# Reviewing a minibinder interface on the Brachionus NTF2-related export protein

The binder covered a surface of the Brachionus NTF2-related export protein made up of the N-terminal tail, the long helix after it, a shorter helix, and a nearby loop and strand. This surface mixes aromatic and aliphatic side chains with polar and charged ones. The binder, an 83-residue helical miniprotein, met it with its second and third helices.

Target sequence: MTDKLTVDQGREIGNAFVQAYYNIFDNGPRENLSNFYVPDSETSQMSFEGNLVKGQQAIVEKLRNLSFQKVTRMITAVDTQTTVENGIMIYVIGRLQTDSDPAHSFTQSFYLRNSNNTWFILNESFRLLVHNI

Starting binder sequence: GLSPEERRLYRENRQAVRELRRAVREARRVGLDEPARDNAENIRFYARRFRRAKTNRERGAAIAALQANNAILEALVRLKERQ

The two are predicted to dock like this:
Amino acid sequence: MTDKLTVDQGREIGNAFVQAYYNIFDNGPRENLSNFYVPDSETSQMSFEGNLVKGQQAIVEKLRNLSFQKVTRMITAVDTQTTVENGIMIYVIGRLQTDSDPAHSFTQSFYLRNSNNTWFILNESFRLLVHNI
Amino acid sequence: GLSPEERRLYRENRQAVRELRRAVREARRVGLDEPARDNAENIRFYARRFRRAKTNRERGAAIAALQANNAILEALVRLKERQ
């Protein structure tokens, strides 16, 4: 997509992306997310609870190996911004429950770029918000 | 013959392709020519990946890409219709 994104387009693309991403993540199999990442060993990066993983194959392997099976999710807010290079930054906050564990608040961010007619995740960060030690 | 899971994936692929084709037609109708062209190419690309896939994981991933592209294109069509 070479035309400059409007703010409204960025929001609608971002919202649709988040719904598609979480539908696959929560209901599995999580390896179905592989084509959301750039198909090389270096470009896409995921920080998962502070641990950096780089590259499509490594990210998919990380997702496949997460120990929980069932995710129940409630999204509180999705914020989007368009960038000067026609990208989309997405910030998500909400709550999630894995299996029968207690629910926790979470935050997740995505930076999307369009290349070869496809939106890819270049950068992603995820954290549970656990401040009570 | 195909396993039950393989038969399901072939059905899901056909449905995903059909849905994205419909969204492409709608996008053209409302004047979203670049997104429509891009997604016509995505249909060809991900249908080829599905056919050349060696594993059910690869087949599922190709279907998921078509579904995500469809969700995004439908959202852009709805936005255009409101303007």

Every structure and effect described here was computed, and none rests on a binding measurement. Each variant was made from the current lead, initially the starting design, and compared with it.

## The N-terminal end and the rim around target N35

The first variant swapped E to K at position 34 and L to F at position 79. Binder E34 had hydrogen-bonded to target T2 and D3, while L79 lay against target D8, Q9 and E12. The pair was predicted to be strongly deleterious. No reliable binding arrangement emerged, so the effects of the two swaps could not be separated.

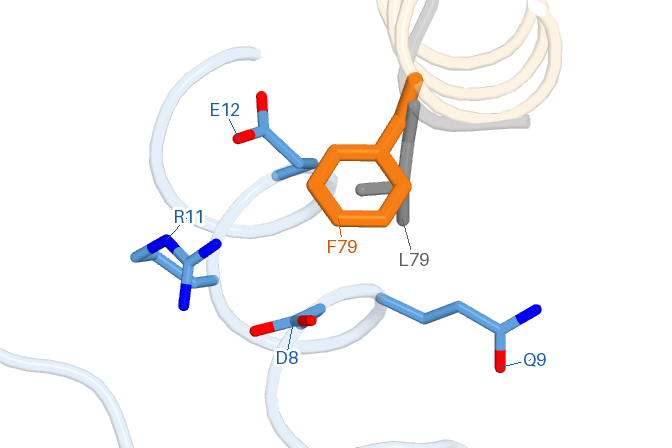
L to F at position 79, overlaid on the starting pose near target D8, Q9 and E12, with the old side chain gray, the new one orange and target residues blue. The close-ups each come from a single predicted structure, whose polar contacts are dashed; the text counts only contacts that most of the models share.

Next came A to K at position 65, where the alanine only grazed target N35. This swap was predicted to be highly deleterious. The binder could not be placed with confidence, and the alanine's slight contact offered little explanation.

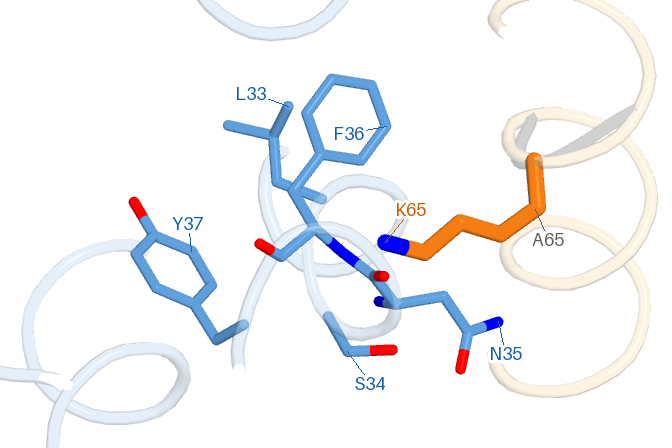
A to K at position 65, overlaid on the starting pose near target N35 and F36.

A to L at position 61 was paired with R to T at position 82. Binder A61 had touched target N32 and made a backbone hydrogen bond to N35, and binder R82 formed a salt bridge with target E12. The prediction was strongly deleterious. The complex became uncertain, perhaps through crowding at 61, loss of the salt bridge, or both.

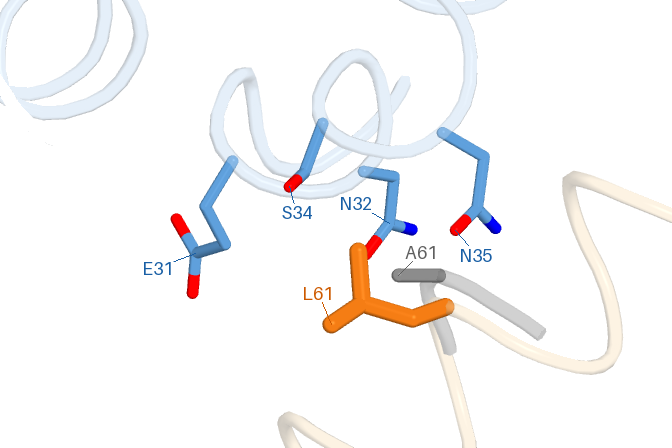
A to L at position 61, beside target N32 and N35.

Y to K at position 46 replaced a ring that rested on target N35 and hydrogen-bonded to T118. A large deleterious effect was predicted. Lysine kept a bond to target T118 but lost the N35 packing, suggesting that the ring's broad surface mattered more than its hydroxyl.

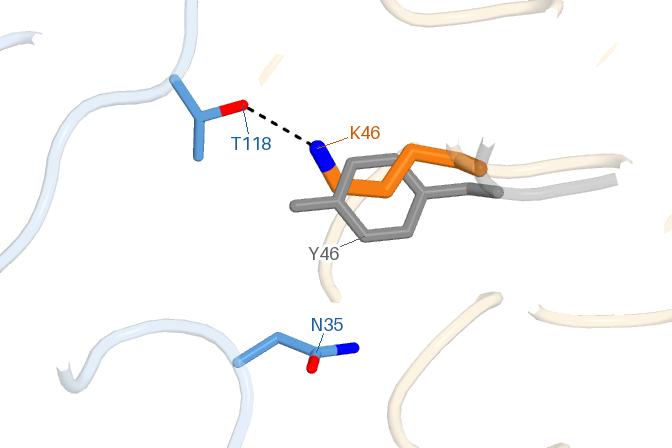
Y to K at position 46, with target N35 and T118.

## The patch around target F36 and W119

A to L at position 68 came with N to Q at position 69. Binder A68 had contacted target F36, while N69 scarcely reached target N117. The combination was predicted to be beneficial and became the current lead. Leucine touched target F17 as well as F36, and glutamine settled against target T118, although binder E41 and Y46 lost hydrogen bonds. Fuller burial of the aromatic patch was a plausible reason, but neither swap was tested alone.

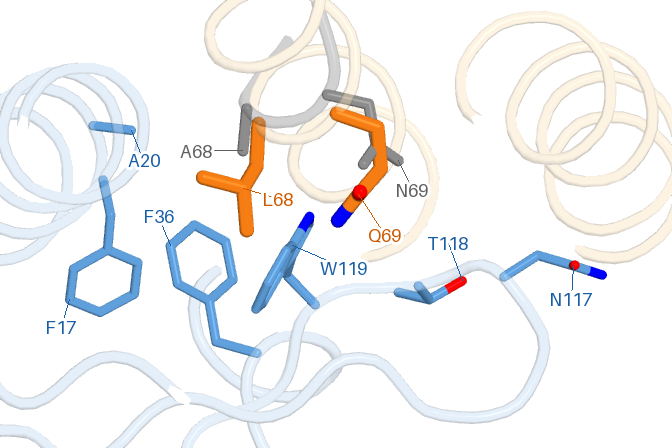
A to L at position 68 and N to Q at position 69, near target F17, F36 and T118.

The next variant swapped D to E at position 38, which touched target N117, and L to M at position 68, over target F17 and F36. It was predicted to be neutral, and the lead stood. Both kept those contacts, with glutamate also reaching target M1 and methionine target A20. The cost of ordering more flexible side chains may have offset the added contact.

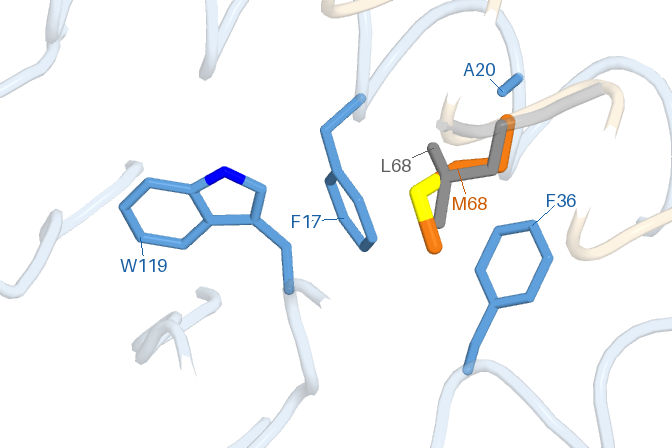
L to M at position 68, among target F17, A20 and F36.

N to L at position 42 accompanied I to W at position 72. Binder N42 had hydrogen-bonded to target T118 and the N117 backbone, and I72 sat against target I13 and W119. Together the swaps were predicted to be severely deleterious. No dependable complex formed in the model: tryptophan may have been too large, and a leucine side chain cannot make asparagine's hydrogen bonds.

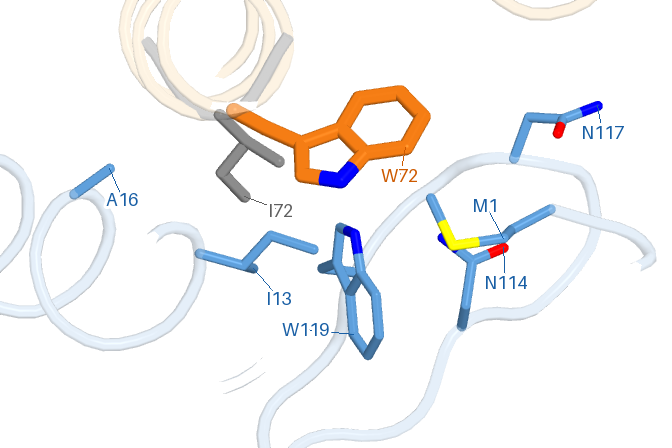
I to W at position 72, near target I13, A16 and W119.

L to I at position 68 and I to V at position 72 altered the side chains covering target F17, F36, I13 and W119. These swaps were predicted to be strongly deleterious. Isoleucine touched target A20 and F36 but missed F17, and valine kept target I13 but missed W119. Nearby packing also thinned, suggesting that this patch needed reach and shape as well as hydrophobicity.

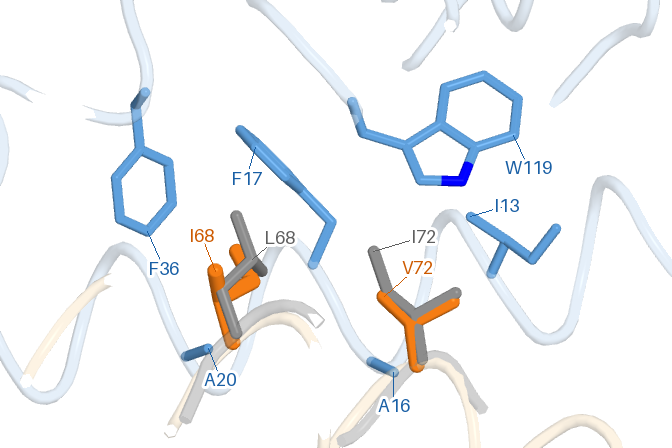
L to I at position 68 and I to V at position 72, facing target I13, F17, F36 and W119.

A to K at position 65 was then made in the lead carrying L68 and Q69, where the alanine still just brushed target N35. Here it was predicted to be beneficial, and the variant became the current lead. Lysine lay against target N35 and T118 and hydrogen-bonded to the backbones of N35 and W119, probably tying the short helix and strand to the binder. The same swap had been highly deleterious in the starting design, so it apparently depended on L68, Q69 or both.

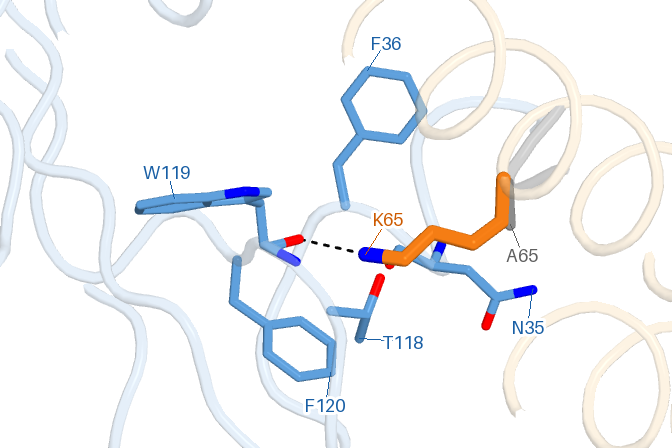
A to K at position 65, with target N35, T118 and W119.

L to E at position 68 replaced the leucine resting on target F17 and F36. The predicted effect was severely deleterious. The binder's placement became unreliable, probably because burying a carboxylate against aromatic rings strips away its water without supplying a partner.

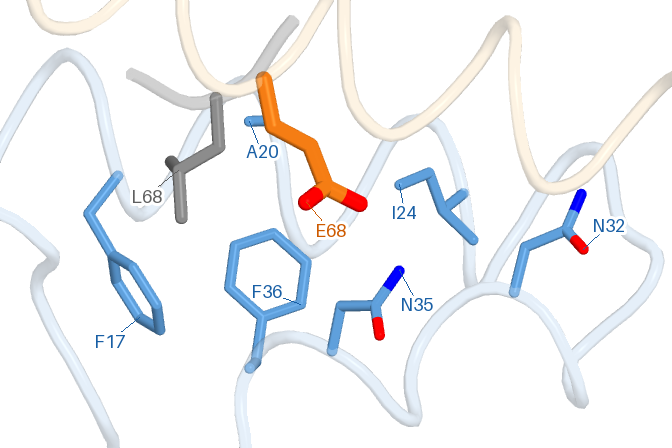
L to E at position 68, facing target F17, A20 and F36.

## The short helix and the strand at target T118

A to L at position 61 was tried alone, where alanine touched target N32 and bonded through its backbone to N35. It was predicted to be deleterious. Leucine kept both contacts and added target S34, but binder Y46 came off target N35. The branched side chain may have shifted the neighbouring packing.

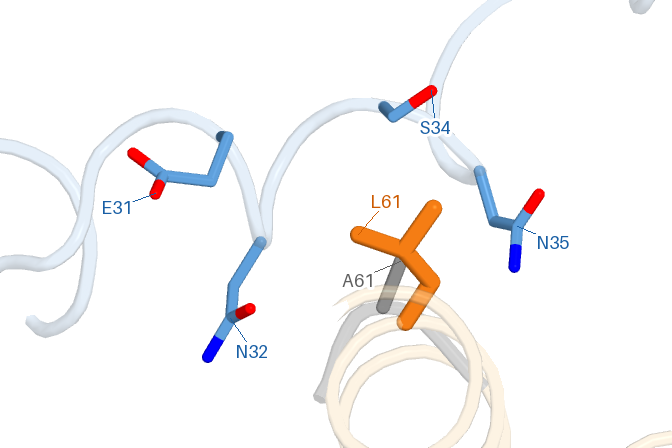
A to L at position 61, alongside target N32, S34 and N35.

N to L at position 42 was combined with K to F at position 65. Both old side chains had bonded to the target backbone, asparagine at N117 and lysine at N35 and W119. The prediction was deleterious. Leucine contacted target T118, and phenylalanine covered target N35, F36 and T118, but the hydrogen bonds were gone. Nonpolar contact seemed a poor substitute, though each swap's share was unknown.

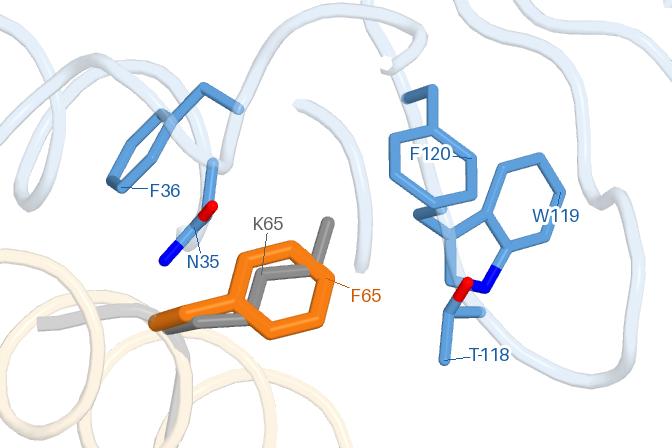
K to F at position 65, near target N35, F36 and T118.

Q to K at position 69 came with L to N at position 76. Binder Q69 had hydrogen-bonded to target T118, and L76 leaned on target Q9 and I13. This pair was predicted to be strongly deleterious. With no trustworthy arrangement to inspect, both the new charge at 69 and the loss of nonpolar cover for target I13 remained possible causes.

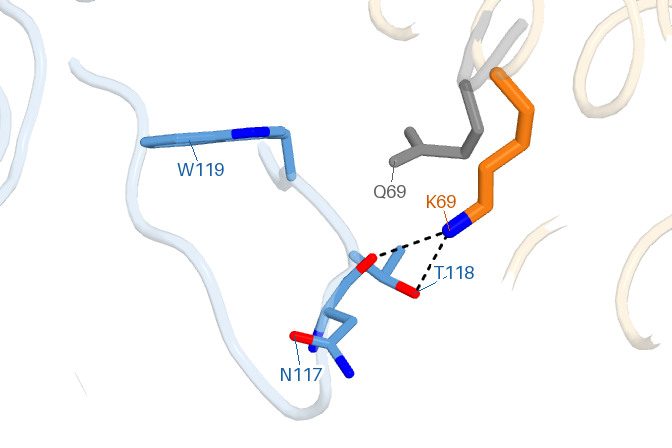
Q to K at position 69, beside target N117, T118 and W119.

## The charged edges and the two helical faces

E to R at position 34 and R to E at position 57 reversed two charges. Binder E34 had held the target's tail despite sitting near acidic D3, and R57 lay on target E31 close to basic R64. The result was predicted to be neutral, leaving the lead unchanged. Arginine kept only target T2, while glutamate gained a salt bridge to target R64 but faced E31's like charge. Gains and losses may have cancelled.

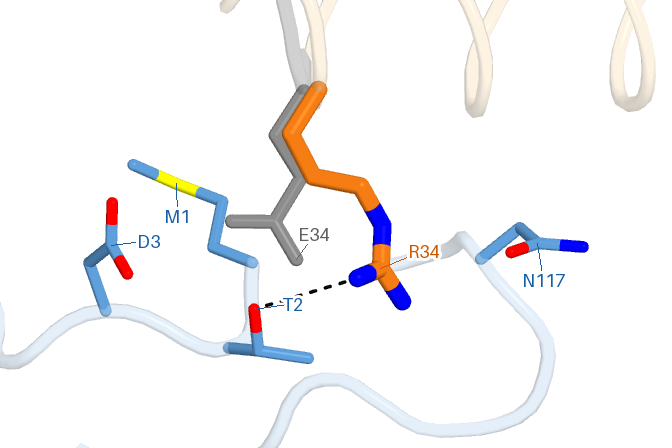
E to R at position 34, by target M1, T2 and D3.

Another variant swapped A to S at position 64, against target N32, and K to R at position 65, which bridged target N35 and W119 and touched T118. It was predicted to be deleterious. Serine kept its contact, and arginine kept the backbone bonds but left target T118, while the hold on the target's tail loosened. Either the bulkier charged group or the added hydroxyl could have fitted less well.

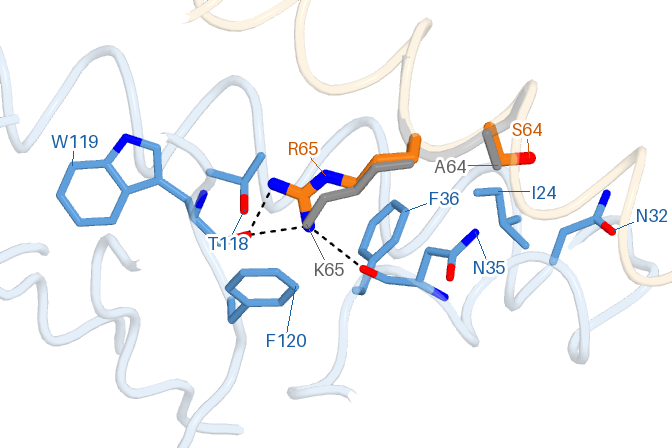
K to R at position 65 and A to S at position 64, near target N32, N35 and W119.

A to I at position 64 was paired with L to I at position 76, whose old side chains touched target N32, and target Q9 and I13, respectively. A strongly deleterious effect was predicted. The model gave no credible placement, possibly because a branched side chain did not fit the alanine's space.

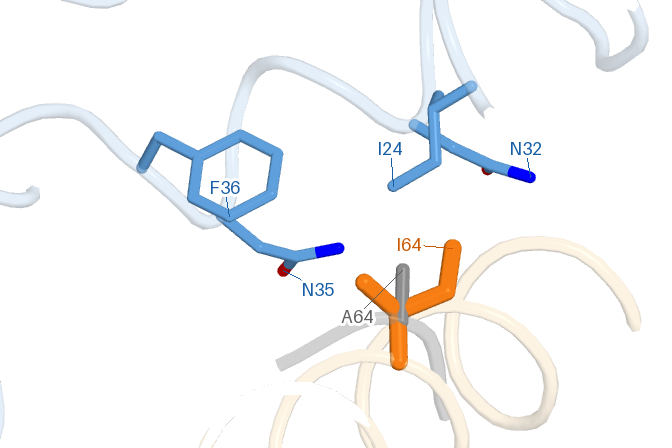
A to I at position 64, among target I24, N32 and F36.

L to M at position 76 changed only the residue lying on target Q9 and I13. This was predicted to be neutral and was not kept. Methionine retained target I13 and lost Q9, suggesting that the Q9 contact was dispensable.

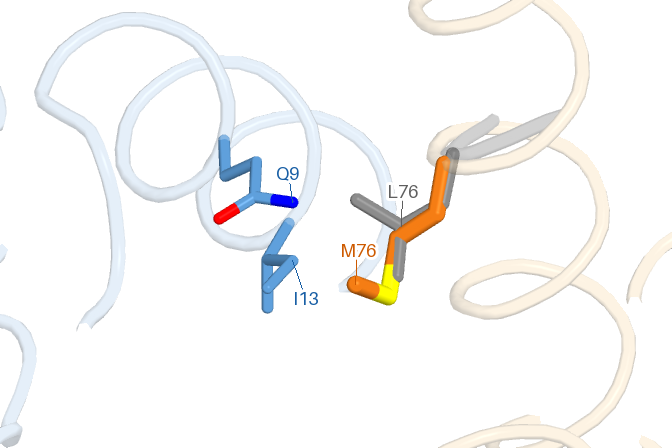
L to M at position 76, with target Q9 and I13.

A to M at position 61 lengthened the side chain resting on target N32. The prediction was neutral, so alanine stayed. Methionine moved onto target E31 and S34 and kept the backbone bond to N35. Unlike leucine, it left binder Y46's packing intact, perhaps because an unbranched chain could bend aside.

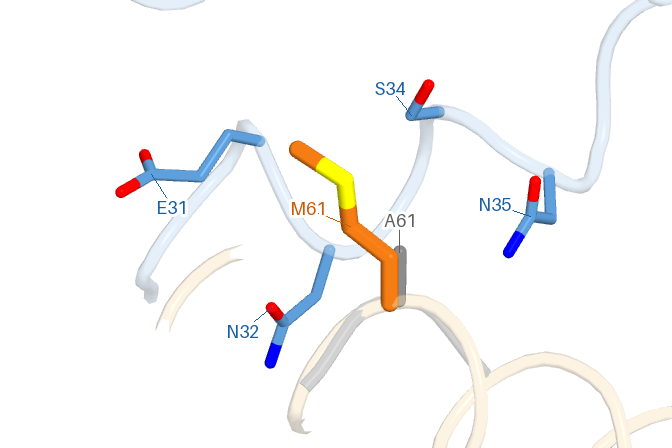
A to M at position 61, near target E31, N32 and S34.

R to F at position 57, which touched target E31, came with L to I at position 76, over target Q9 and I13. The pair was predicted to be neutral and was not carried forward. Phenylalanine still met target E31, and isoleucine kept only I13. This tolerance pointed to position 64 as the likelier problem in the earlier double-isoleucine variant, without proving it.

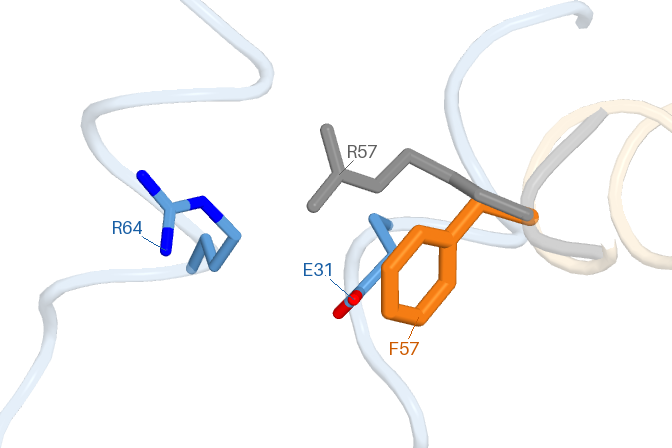
R to F at position 57, beside target E31 and R64.

## The interface as a whole

The best design carried A to K at position 65, A to L at position 68 and N to Q at position 69. Together these were predicted to be strongly beneficial relative to the start, and the interface was modelled with confidence.

Final binder sequence: GLSPEERRLYRENRQAVRELRRAVREARRVGLDEPARDNAENIRFYARRFRRAKTNRERGAAIAKLQLQNAILEALVRLKERQ

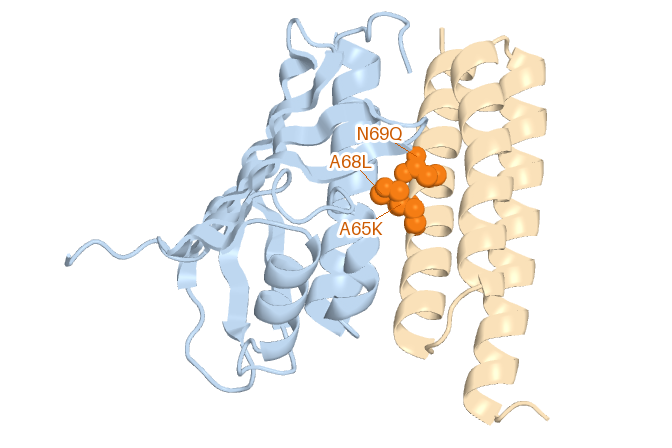
The whole final complex, with the target pale blue, the binder pale orange and the side chains that differ from the start as orange spheres.

The predictions favored a closely fitted nonpolar centre on the binder's third helix: leucine, or possibly methionine, at 68 to reach target F17 and F36, and isoleucine at 72 to span target I13 and W119. Beside it they favored glutamine at 69 on target T118 and lysine at 65 bonding to the target backbone, though lysine helped only once L68 and Q69 were present. On the second helix they supported keeping Y46 against target N35 and, less certainly, N42 at the target's N117 backbone.

The edges were more permissive. Position 76 accepted leucine, methionine or isoleucine over target I13, position 61 accepted alanine or methionine, and 57 varied without net cost in paired swaps. The predictions argued against glutamate at 68, lysine at 46 and leucine at 61. On the weaker evidence of paired swaps, they also favored keeping alanine at 64, avoiding larger or smaller residues at 72, and not replacing lysine at 65 with arginine or phenylalanine.